The target was the damage-inducible protein DinB from a Chloroflexota bacterium.

Target sequence: MDKAALQDLFAYTGWAWDQIRARIPDETTLRTAAPGSGWPALRNCLAHIVLAYDRWVPAIVDLKSRPMPGLAPDDFQTWLQVDAHRRRTRDPLQSHLEAWSDDELRKPHEVDVDGEQIQYSRGELVTHLLLHERGHHGDVTTLFWQLGFDPETVLEYRFHLGRQPRG

Starting nanobody, numbered sequentially along the chain: QVQLVESGGGLVQPGGRLRLSCAASGFTGPIALMQWYRQSPGTERELVAAILIRIDFTDYGDSVKGRFTISRDNAKTTVYLEMNSLKPEDTATYYCSANANNKIYWGRGTQVTVSS

Predicted structure:
Amino acid sequence: MDKAALQDLFAYTGWAWDQIRARIPDETTLRTAAPGSGWPALRNCLAHIVLAYDRWVPAIVDLKSRPMPGLAPDDFQTWLQVDAHRRRTRDPLQSHLEAWSDDELRKPHEVDVDGEQIQYSRGELVTHLLLHERGHHGDVTTLFWQLGFDPETVLEYRFHLGRQPRG
Amino acid sequence: QVQLVESGGGLVQPGGRLRLSCAASGFTGPIALMQWYRQSPGTERELVAAILIRIDFTDYGDSVKGRFTISRDNAKTTVYLEMNSLKPEDTATYYCSANANNKIYWGRGTQVTVSS
Repeated sequence: MDKAALQDLFAYTGWAWDQIRARIPDETTLRTAAPGSGWPALRNCLAHIVLAYDRWVPAIVDLKSRPMPGLAPDDFQTWLQVDAHRRRTRDPLQSHLEAWSDDELRKPHEVDVDGEQIQYSRGELVTHLLLHERGHHGDVTTLFWQLGFDPETVLEYRFHLGRQPRG
Repeated sequence: QVQLVESGGGLVQPGGRLRLSCAASGFTGPIALMQWYRQSPGTERELVAAILIRIDFTDYGDSVKGRFTISRDNAKTTVYLEMNSLKPEDTATYYCSANANNKIYWGRGTQVTVSS
């Protein structure tokens, strides 16, 4: 993907997160147990999305991944905690993505992934991270359905585009 | 139009029993989730029990496991909370909630007081 496409995908994942956040303002819903998605609750799925940034942003920026953090029992219990962690992990990536050129995004690097040297570009790793997040929207919509929220209409990419008919 | 009405609260001695009911009316579609929460003055609202109505999956707060049971009627419009072995710590206002139609609805609550 080129820089413009990556910036749009980054914006889409941010917009989609805001739709998820706005849909369930009652934070007890974060902790409500529901089977069927593979996650115990929304808290666990959202934490996995956010904590993947802790693993992969260092690989994108500093060429060395970190282990996926564990979910602490007292973390991701409130929207204040979830929102704070989301901003902390996304803001550095946004700043770098704005500064990098297409050539910098395409340049191959030797990246340390759990002690193994693997060749990636920064663009490939950004793509991986954002597609990983988008993939977990399927889990979120399963949880939505279980909890009585409409799973089908809020996260489609076309709604992010917000385009109006030509008139 | 949409209503959740709790009933069955009252004063009971420690070790006693109560049965709460929450009747749902005015919903145009199926209810997905019904829950009981409780709150004492100066505390945060606490999950007591939950039921996913469509599949009868139940969950409970740690402090009430083994003592309280959530159930529903056959019409899936009323839930019950059977409270056994009541303790002074169970004293609270008990609230019913329901998830349906992309919204969370709350009842006005019913008082439970456990005192000798």

All structures and binding outcomes here were predicted by computation, and none came from an assay.

The first template was the starting nanobody. N102E changed its CDR3 residue Asn102, which hydrogen-bonded to the target's Arg23 and to the backbone of Gly148 and Asp150, and packed against Phe149 and Asp150. In silico, the mutation lowered affinity sharply. The variant had no reliable binding pose, perhaps because a longer, negatively charged side chain was poorly suited to a place beside Asp150.

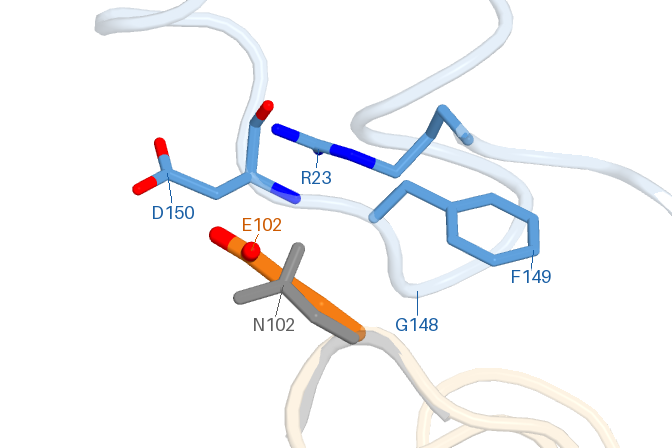
N102E laid onto the template's pose near target Arg23, Gly148, Phe149 and Asp150, with the old side chain gray, the new one orange and target residues blue. Only one of the repeated predictions is pictured each time, with dashes for its possible hydrogen bonds; a bond that most other predictions lack is treated as absent in the text.

L33G and F57Y were made together. The binder's Leu33 (CDR1) rested on target Thr32, and its Phe57 (CDR2) on target Ala33 and Pro35. Owing to the pair, the modelled complex weakened greatly, and no pose could be trusted. Glycine removed a hydrophobic side chain, while tyrosine brought a hydroxyl to a nonpolar patch; either could have been responsible.

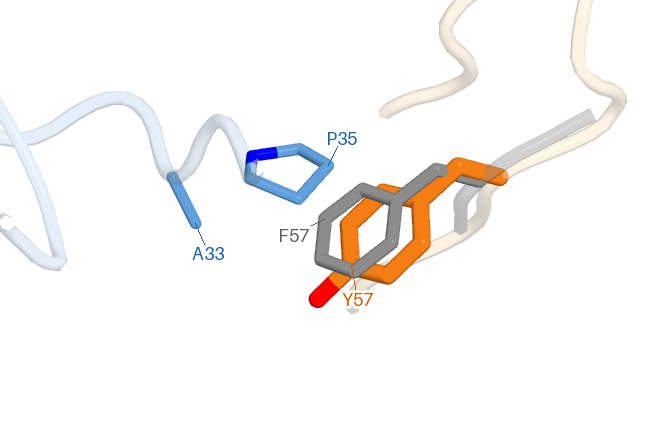
F57Y superimposed on the template's pose, with target Ala33 and Pro35.

The next variant combined R54W and N101S. In CDR2, Arg54 packed against the target's Trp145 and hydrogen-bonded to its backbone, while Asn101 in CDR3 only grazed Gly148. Incorporating both reduced predicted affinity and left the pose uncertain. A rigid indole might not reproduce the hydrogen bond of a long, flexible arginine, although N101S could also have contributed.

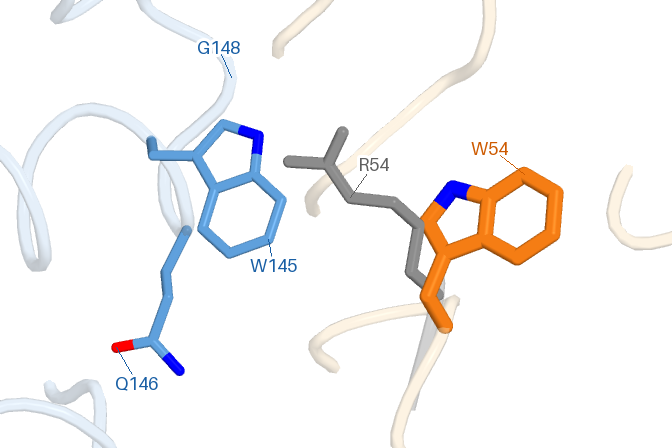
R54W with target Trp145, Gln146 and Gly148.

I55L was paired with N99Y. Ile55 (CDR2) lay against target Pro35, and Asn99 (CDR3) touched target Leu147 and hydrogen-bonded to its backbone. Under this variant, the predicted interaction was strongly disfavoured, with no dependable pose. Tyrosine may have been too large to replace a short amide so near the target's main chain, but the altered branching at position 55 was not tested alone.

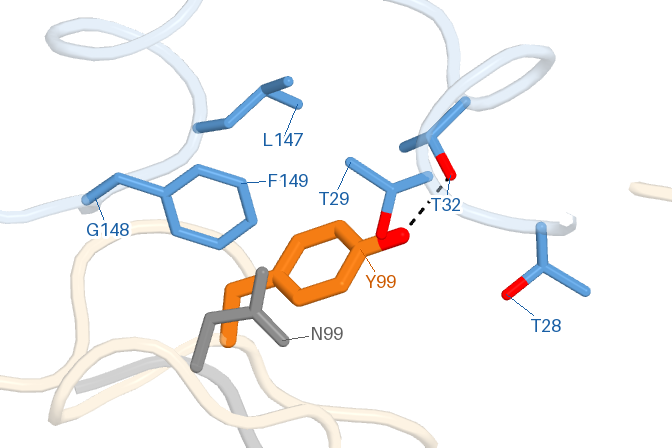
N99Y with target Thr28, Thr29, Thr32, Leu147, Gly148 and Phe149.

D59W and N99M replaced the binder's Asp59, which met target Ala33 from CDR2, and Asn99, the partner of Leu147. With these mutations, computed affinity fell steeply, and the nanobody could not be placed with confidence. Methionine had no donor to offer the Leu147 backbone, and tryptophan added considerable bulk, so there were two plausible causes.

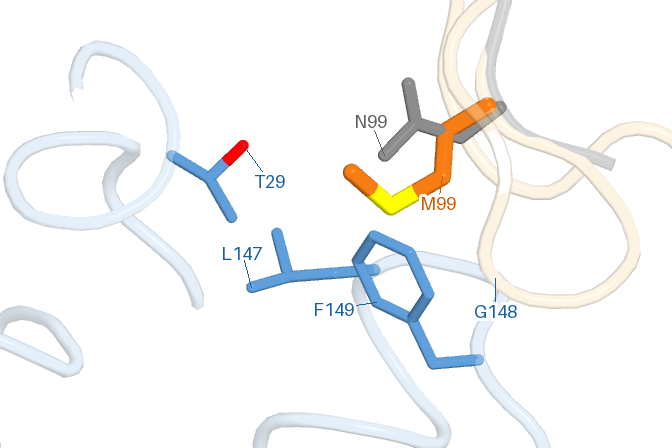
N99M laid onto the template's pose, with target Thr29, Leu147, Gly148 and Phe149.

L52I altered a CDR2 leucine that packed against target Ala34, and was combined with N99Y at the Leu147 contact. In silico, affinity dropped far below that of the template, and the pose was unresolved. Tyr99 was common to two heavy predicted losses, which cast suspicion on it without clearing Ile52.

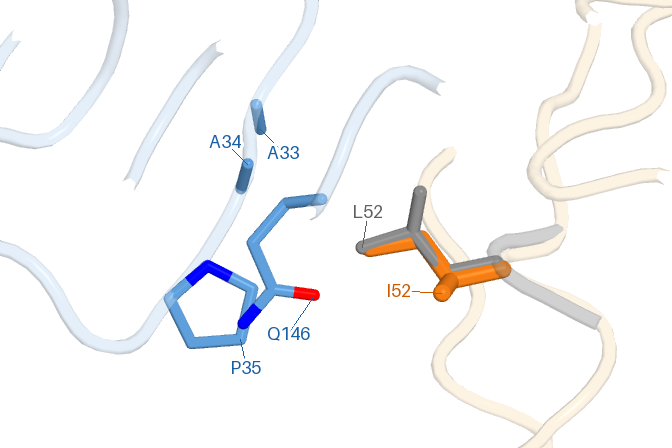
L52I overlaid on the template's pose, with target Ala33, Ala34, Pro35 and Gln146.

A32H was made alone. The binder's Ala32, in CDR1, lightly brushed the target's Gln146, Leu147 and Gly148. Owing to this mutation, the predicted complex became much weaker and had no convincing pose. The light contact probably reflected a tight space, with room for a methyl group but not an imidazole ring.

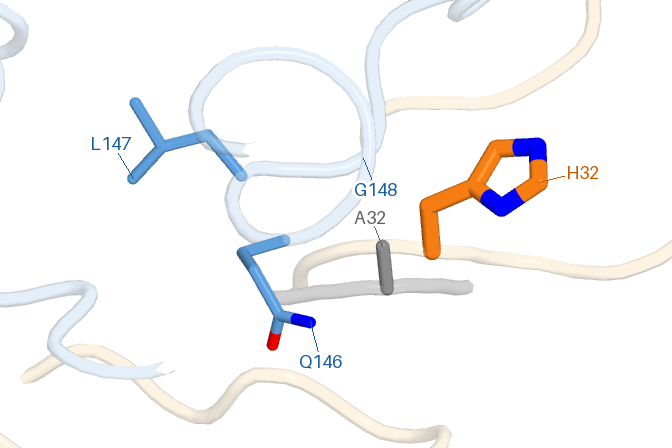
A32H with target Gln146, Leu147 and Gly148.

I53M in CDR2 and K103R in CDR3 changed two residues that had no steady contact with the target. Incorporating them left predicted affinity about the same, and they were not kept. Met53 stayed clear of the target, and Arg103 only skimmed its Phe149. Both mutations preserved the character of the side chain, hydrophobic or basic, and both lay at the margins of the interface, which likely explained the tolerance.

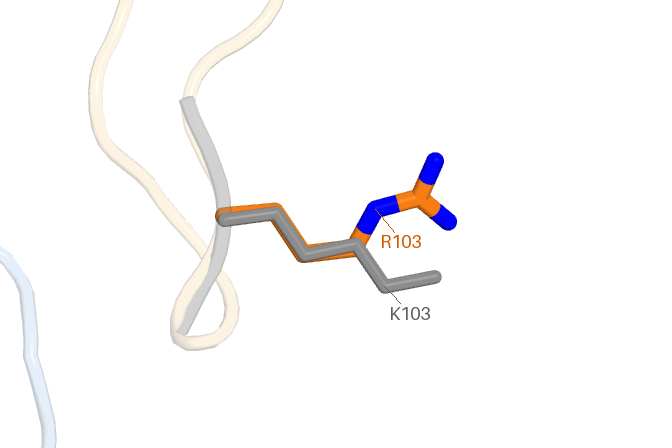
K103R, with no target residue close enough to be drawn.

L33F put an aromatic ring in place of the binder leucine that rested on target Thr32. Under this variant, the modelled interaction was heavily disfavoured, and no reliable pose emerged. Since the side chain remained hydrophobic, size or shape was the likelier problem, either against the target or within the nanobody.

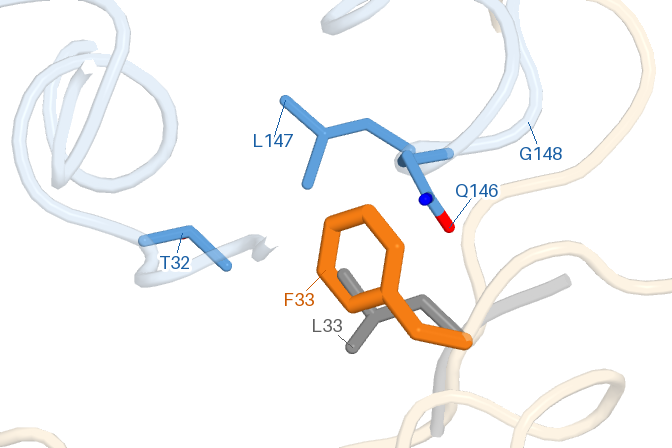
L33F laid onto the template's pose, with target Thr32, Gln146, Leu147 and Gly148.

F57L and N99H changed the binder's contacts with target Ala33 and Pro35 and with Leu147, respectively. With the two together, predicted affinity fell a long way, and the pose was again uncertain. Histidine could donate a hydrogen bond, but perhaps not with the geometry of asparagine, and leucine lacked the flat face of phenylalanine. Their effects could not be separated here.

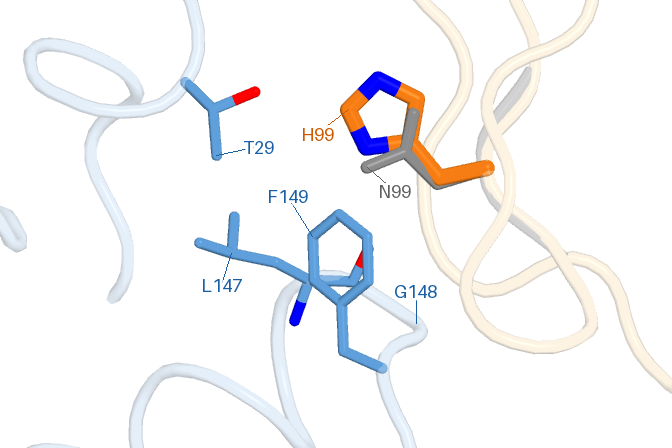
N99H superimposed on the template's pose, with target Thr29, Leu147, Gly148 and Phe149.

A32I was combined with F57L, altering the alanine beside target residues Gln146 to Gly148 and the ring over Ala33 and Pro35. In silico, the pair lowered affinity severely and gave no trustworthy pose. Isoleucine may have crowded the space around position 32, leucine may have covered the proline less well, or both.

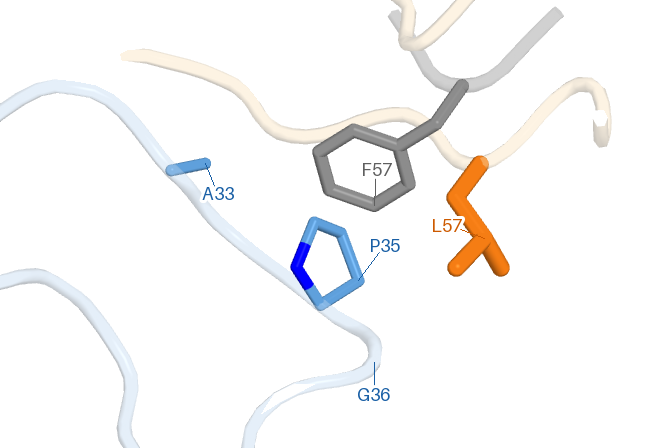
F57L with target Ala33, Pro35 and Gly36.

I55V removed one carbon from the CDR2 side chain that touched target Pro35. Owing to this mutation, the predicted complex strengthened, and the variant became the template. Val55 packed against the target's Trp145 and Gln146 instead of Pro35. The binder's Leu52 also gained contact with Gln146, while its Leu33 no longer packed on target Thr32. A small shift of CDR2 toward the helix bearing Trp145 may have accounted for the gain.

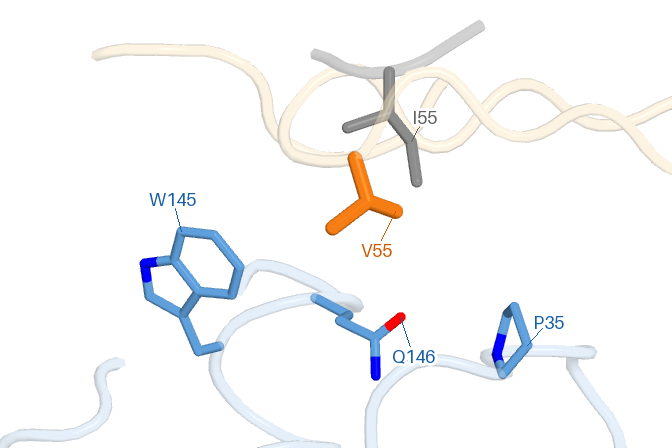
I55V with target Pro35, Trp145 and Gln146.

A32T was made on the Val55 template, where the binder's Ala32 lightly touched target residues Trp145 to Gly148. Incorporating it reduced computed affinity drastically, leaving no credible pose. Threonine was only modestly larger than alanine, so this result, like those with histidine and isoleucine, suggested very little spare room.

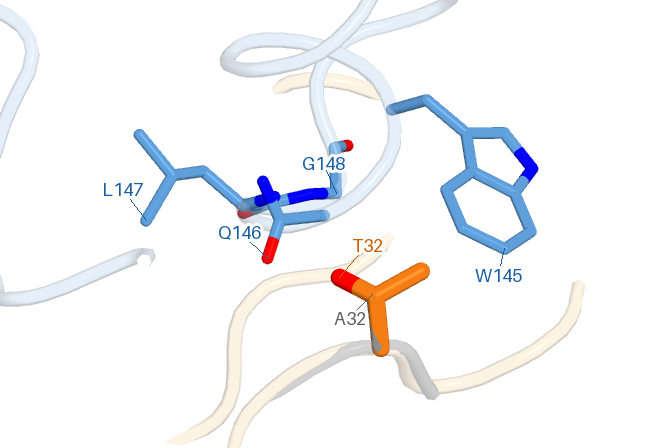
A32T laid onto the template's pose, with target Trp145, Gln146, Leu147 and Gly148.

L33I and L52F changed two binder leucines. Leu33 now only brushed target Thr32 and Leu147, whereas Leu52 packed against Ala34 and Gln146. Under this variant, the predicted interaction was strongly disfavoured, and the binding mode was unclear. A phenyl ring may not have fitted between those two parts of the target, and branching nearer the backbone at position 33 may have disturbed CDR1. Neither mutation was isolated.

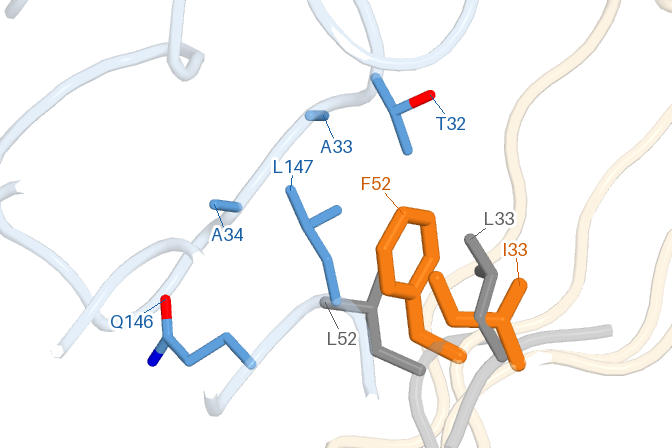
L52F and L33I with target Thr32, Ala33, Ala34, Gln146 and Leu147.

P30S changed a CDR1 proline with no steady target contact, and V55I restored isoleucine where valine had packed against target Trp145 and Gln146. With both, predicted affinity rose, and this variant became the template. Ser30 also lacked lasting contacts, while Ile55 now touched both Pro35 and Trp145. The new template differed from the starting nanobody only by P30S, which pointed to a benefit from serine. Its contacts did not explain this, though removing proline might have let CDR1 relax.

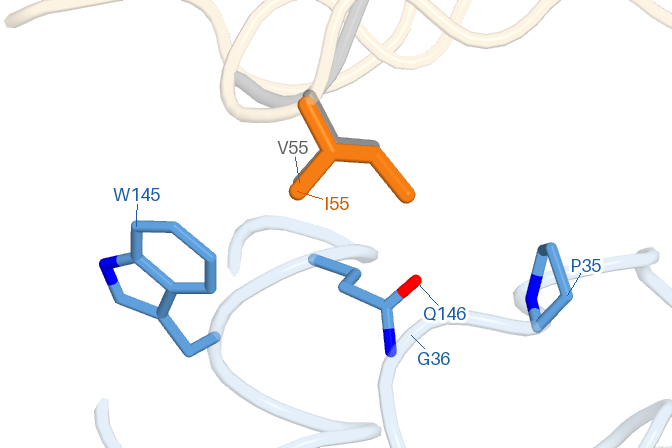
V55I with target Pro35, Gly36, Trp145 and Gln146.

D56P and N102S came next. Asp56 in CDR2 had no steady target contact, while Asn102 still engaged the target's Arg23, Gly148, Phe149 and Asp150. In silico, the pair raised affinity, and both were carried into the template. Pro56 stayed off the target. Ser102 kept the hydrogen bonds to the Gly148 and Asp150 backbone and the packing on Phe149, but gave up the Arg23 bond and the packing on Asp150, which therefore seemed dispensable. A small neutral residue may have suited this loop, or proline may have stiffened CDR2; the credit could not be assigned.

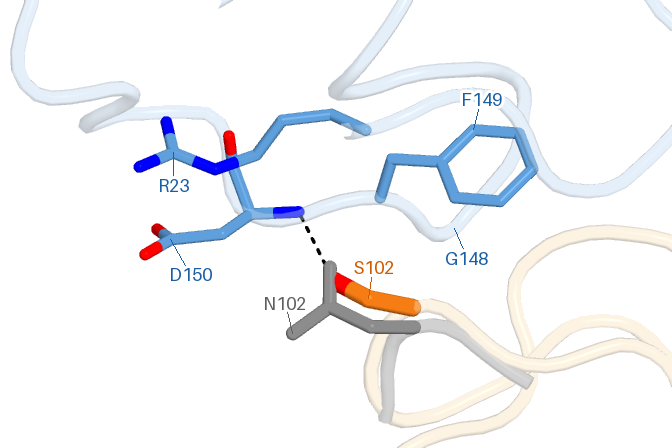
N102S with target Arg23, Gly148, Phe149 and Asp150.

F57V and N101R replaced the binder's phenylalanine over target Ala33 and Pro35 and its asparagine that grazed Gly148. Owing to these mutations, the modelled complex weakened markedly, with no dependable pose. Valine was probably too short to cover the patch, although the long, charged Arg101 could also have interfered.

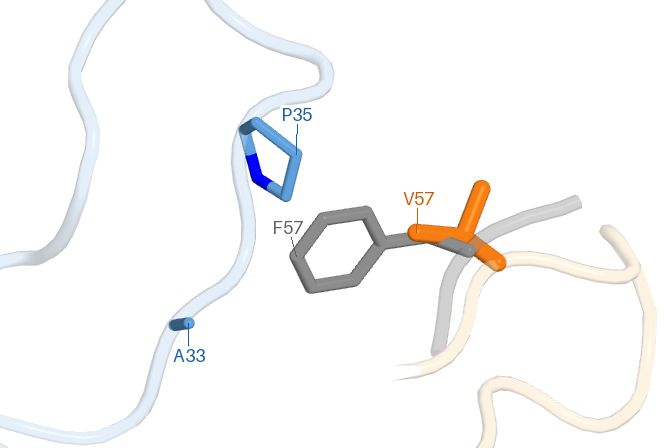
F57V overlaid on the template's pose, with target Ala33 and Pro35.

F57L was then made alone, at the same contact with target Ala33 and Pro35. Incorporating it greatly reduced predicted affinity, and the nanobody could not be positioned reliably. Leucine was thus enough to cause a large loss on this template. Aromatic rings often stack well on proline, and together with the tyrosine and valine variants this suggested a preference for a flat, wholly nonpolar ring.

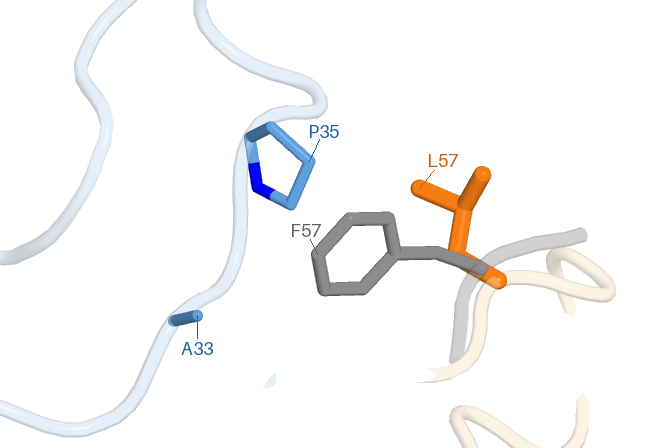
F57L laid onto the template's pose, with target Ala33 and Pro35.

The best design overall carried P30S, D56P and N102S, with position 55 back at isoleucine. It was predicted to bind far better than the starting nanobody, although its modelled interface was only moderately confident.

Final sequence: QVQLVESGGGLVQPGGRLRLSCAASGFTGSIALMQWYRQSPGTERELVAAILIRIPFTDYGDSVKGRFTISRDNAKTTVYLEMNSLKPEDTATYYCSANANSKIYWGRGTQVTVSS

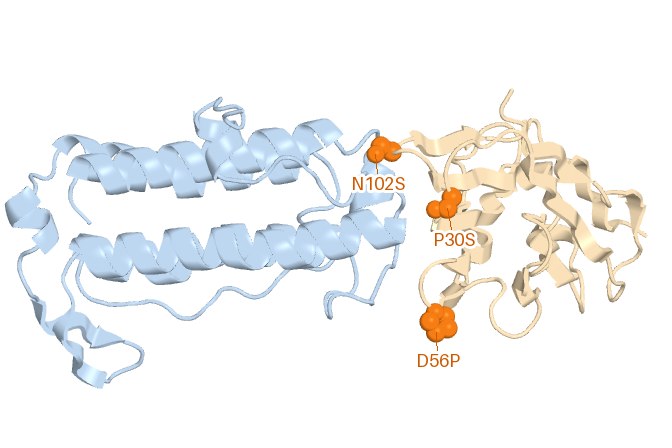
The whole final complex, with the target pale blue, the binder pale orange and the side chains that differ from the start as orange spheres.

The predictions favoured a binder that held two stretches of the target, Ala33 to Pro35 and Trp145 to Asp150. In CDR2, Phe57 covered target Ala33 and Pro35, Asp59 adjoined Ala33, and Leu52 spanned Ala34 and Gln146. Position 55 suited a branched aliphatic residue, isoleucine or valine, near Trp145. Hydrogen bonds went to the target's backbone: from Arg54 to Trp145, from Asn99 to Leu147, and from a small, neutral polar residue at 102, serine or asparagine, to Gly148 and Asp150. The binder's Ile104 added hydrophobic packing against target Pro25 and Phe149.

The predictions argued against anything larger than alanine at binder position 32, phenylalanine in place of Leu33, glutamate at 102 and loss of the ring at 57. They also favoured keeping Leu52, Arg54, Asp59, Asn99 and Asn101, though these were only ever changed in pairs. Added bulk at the interface was repeatedly disfavoured, and the predicted gains came with small changes there and with changes to loop residues that did not touch the target.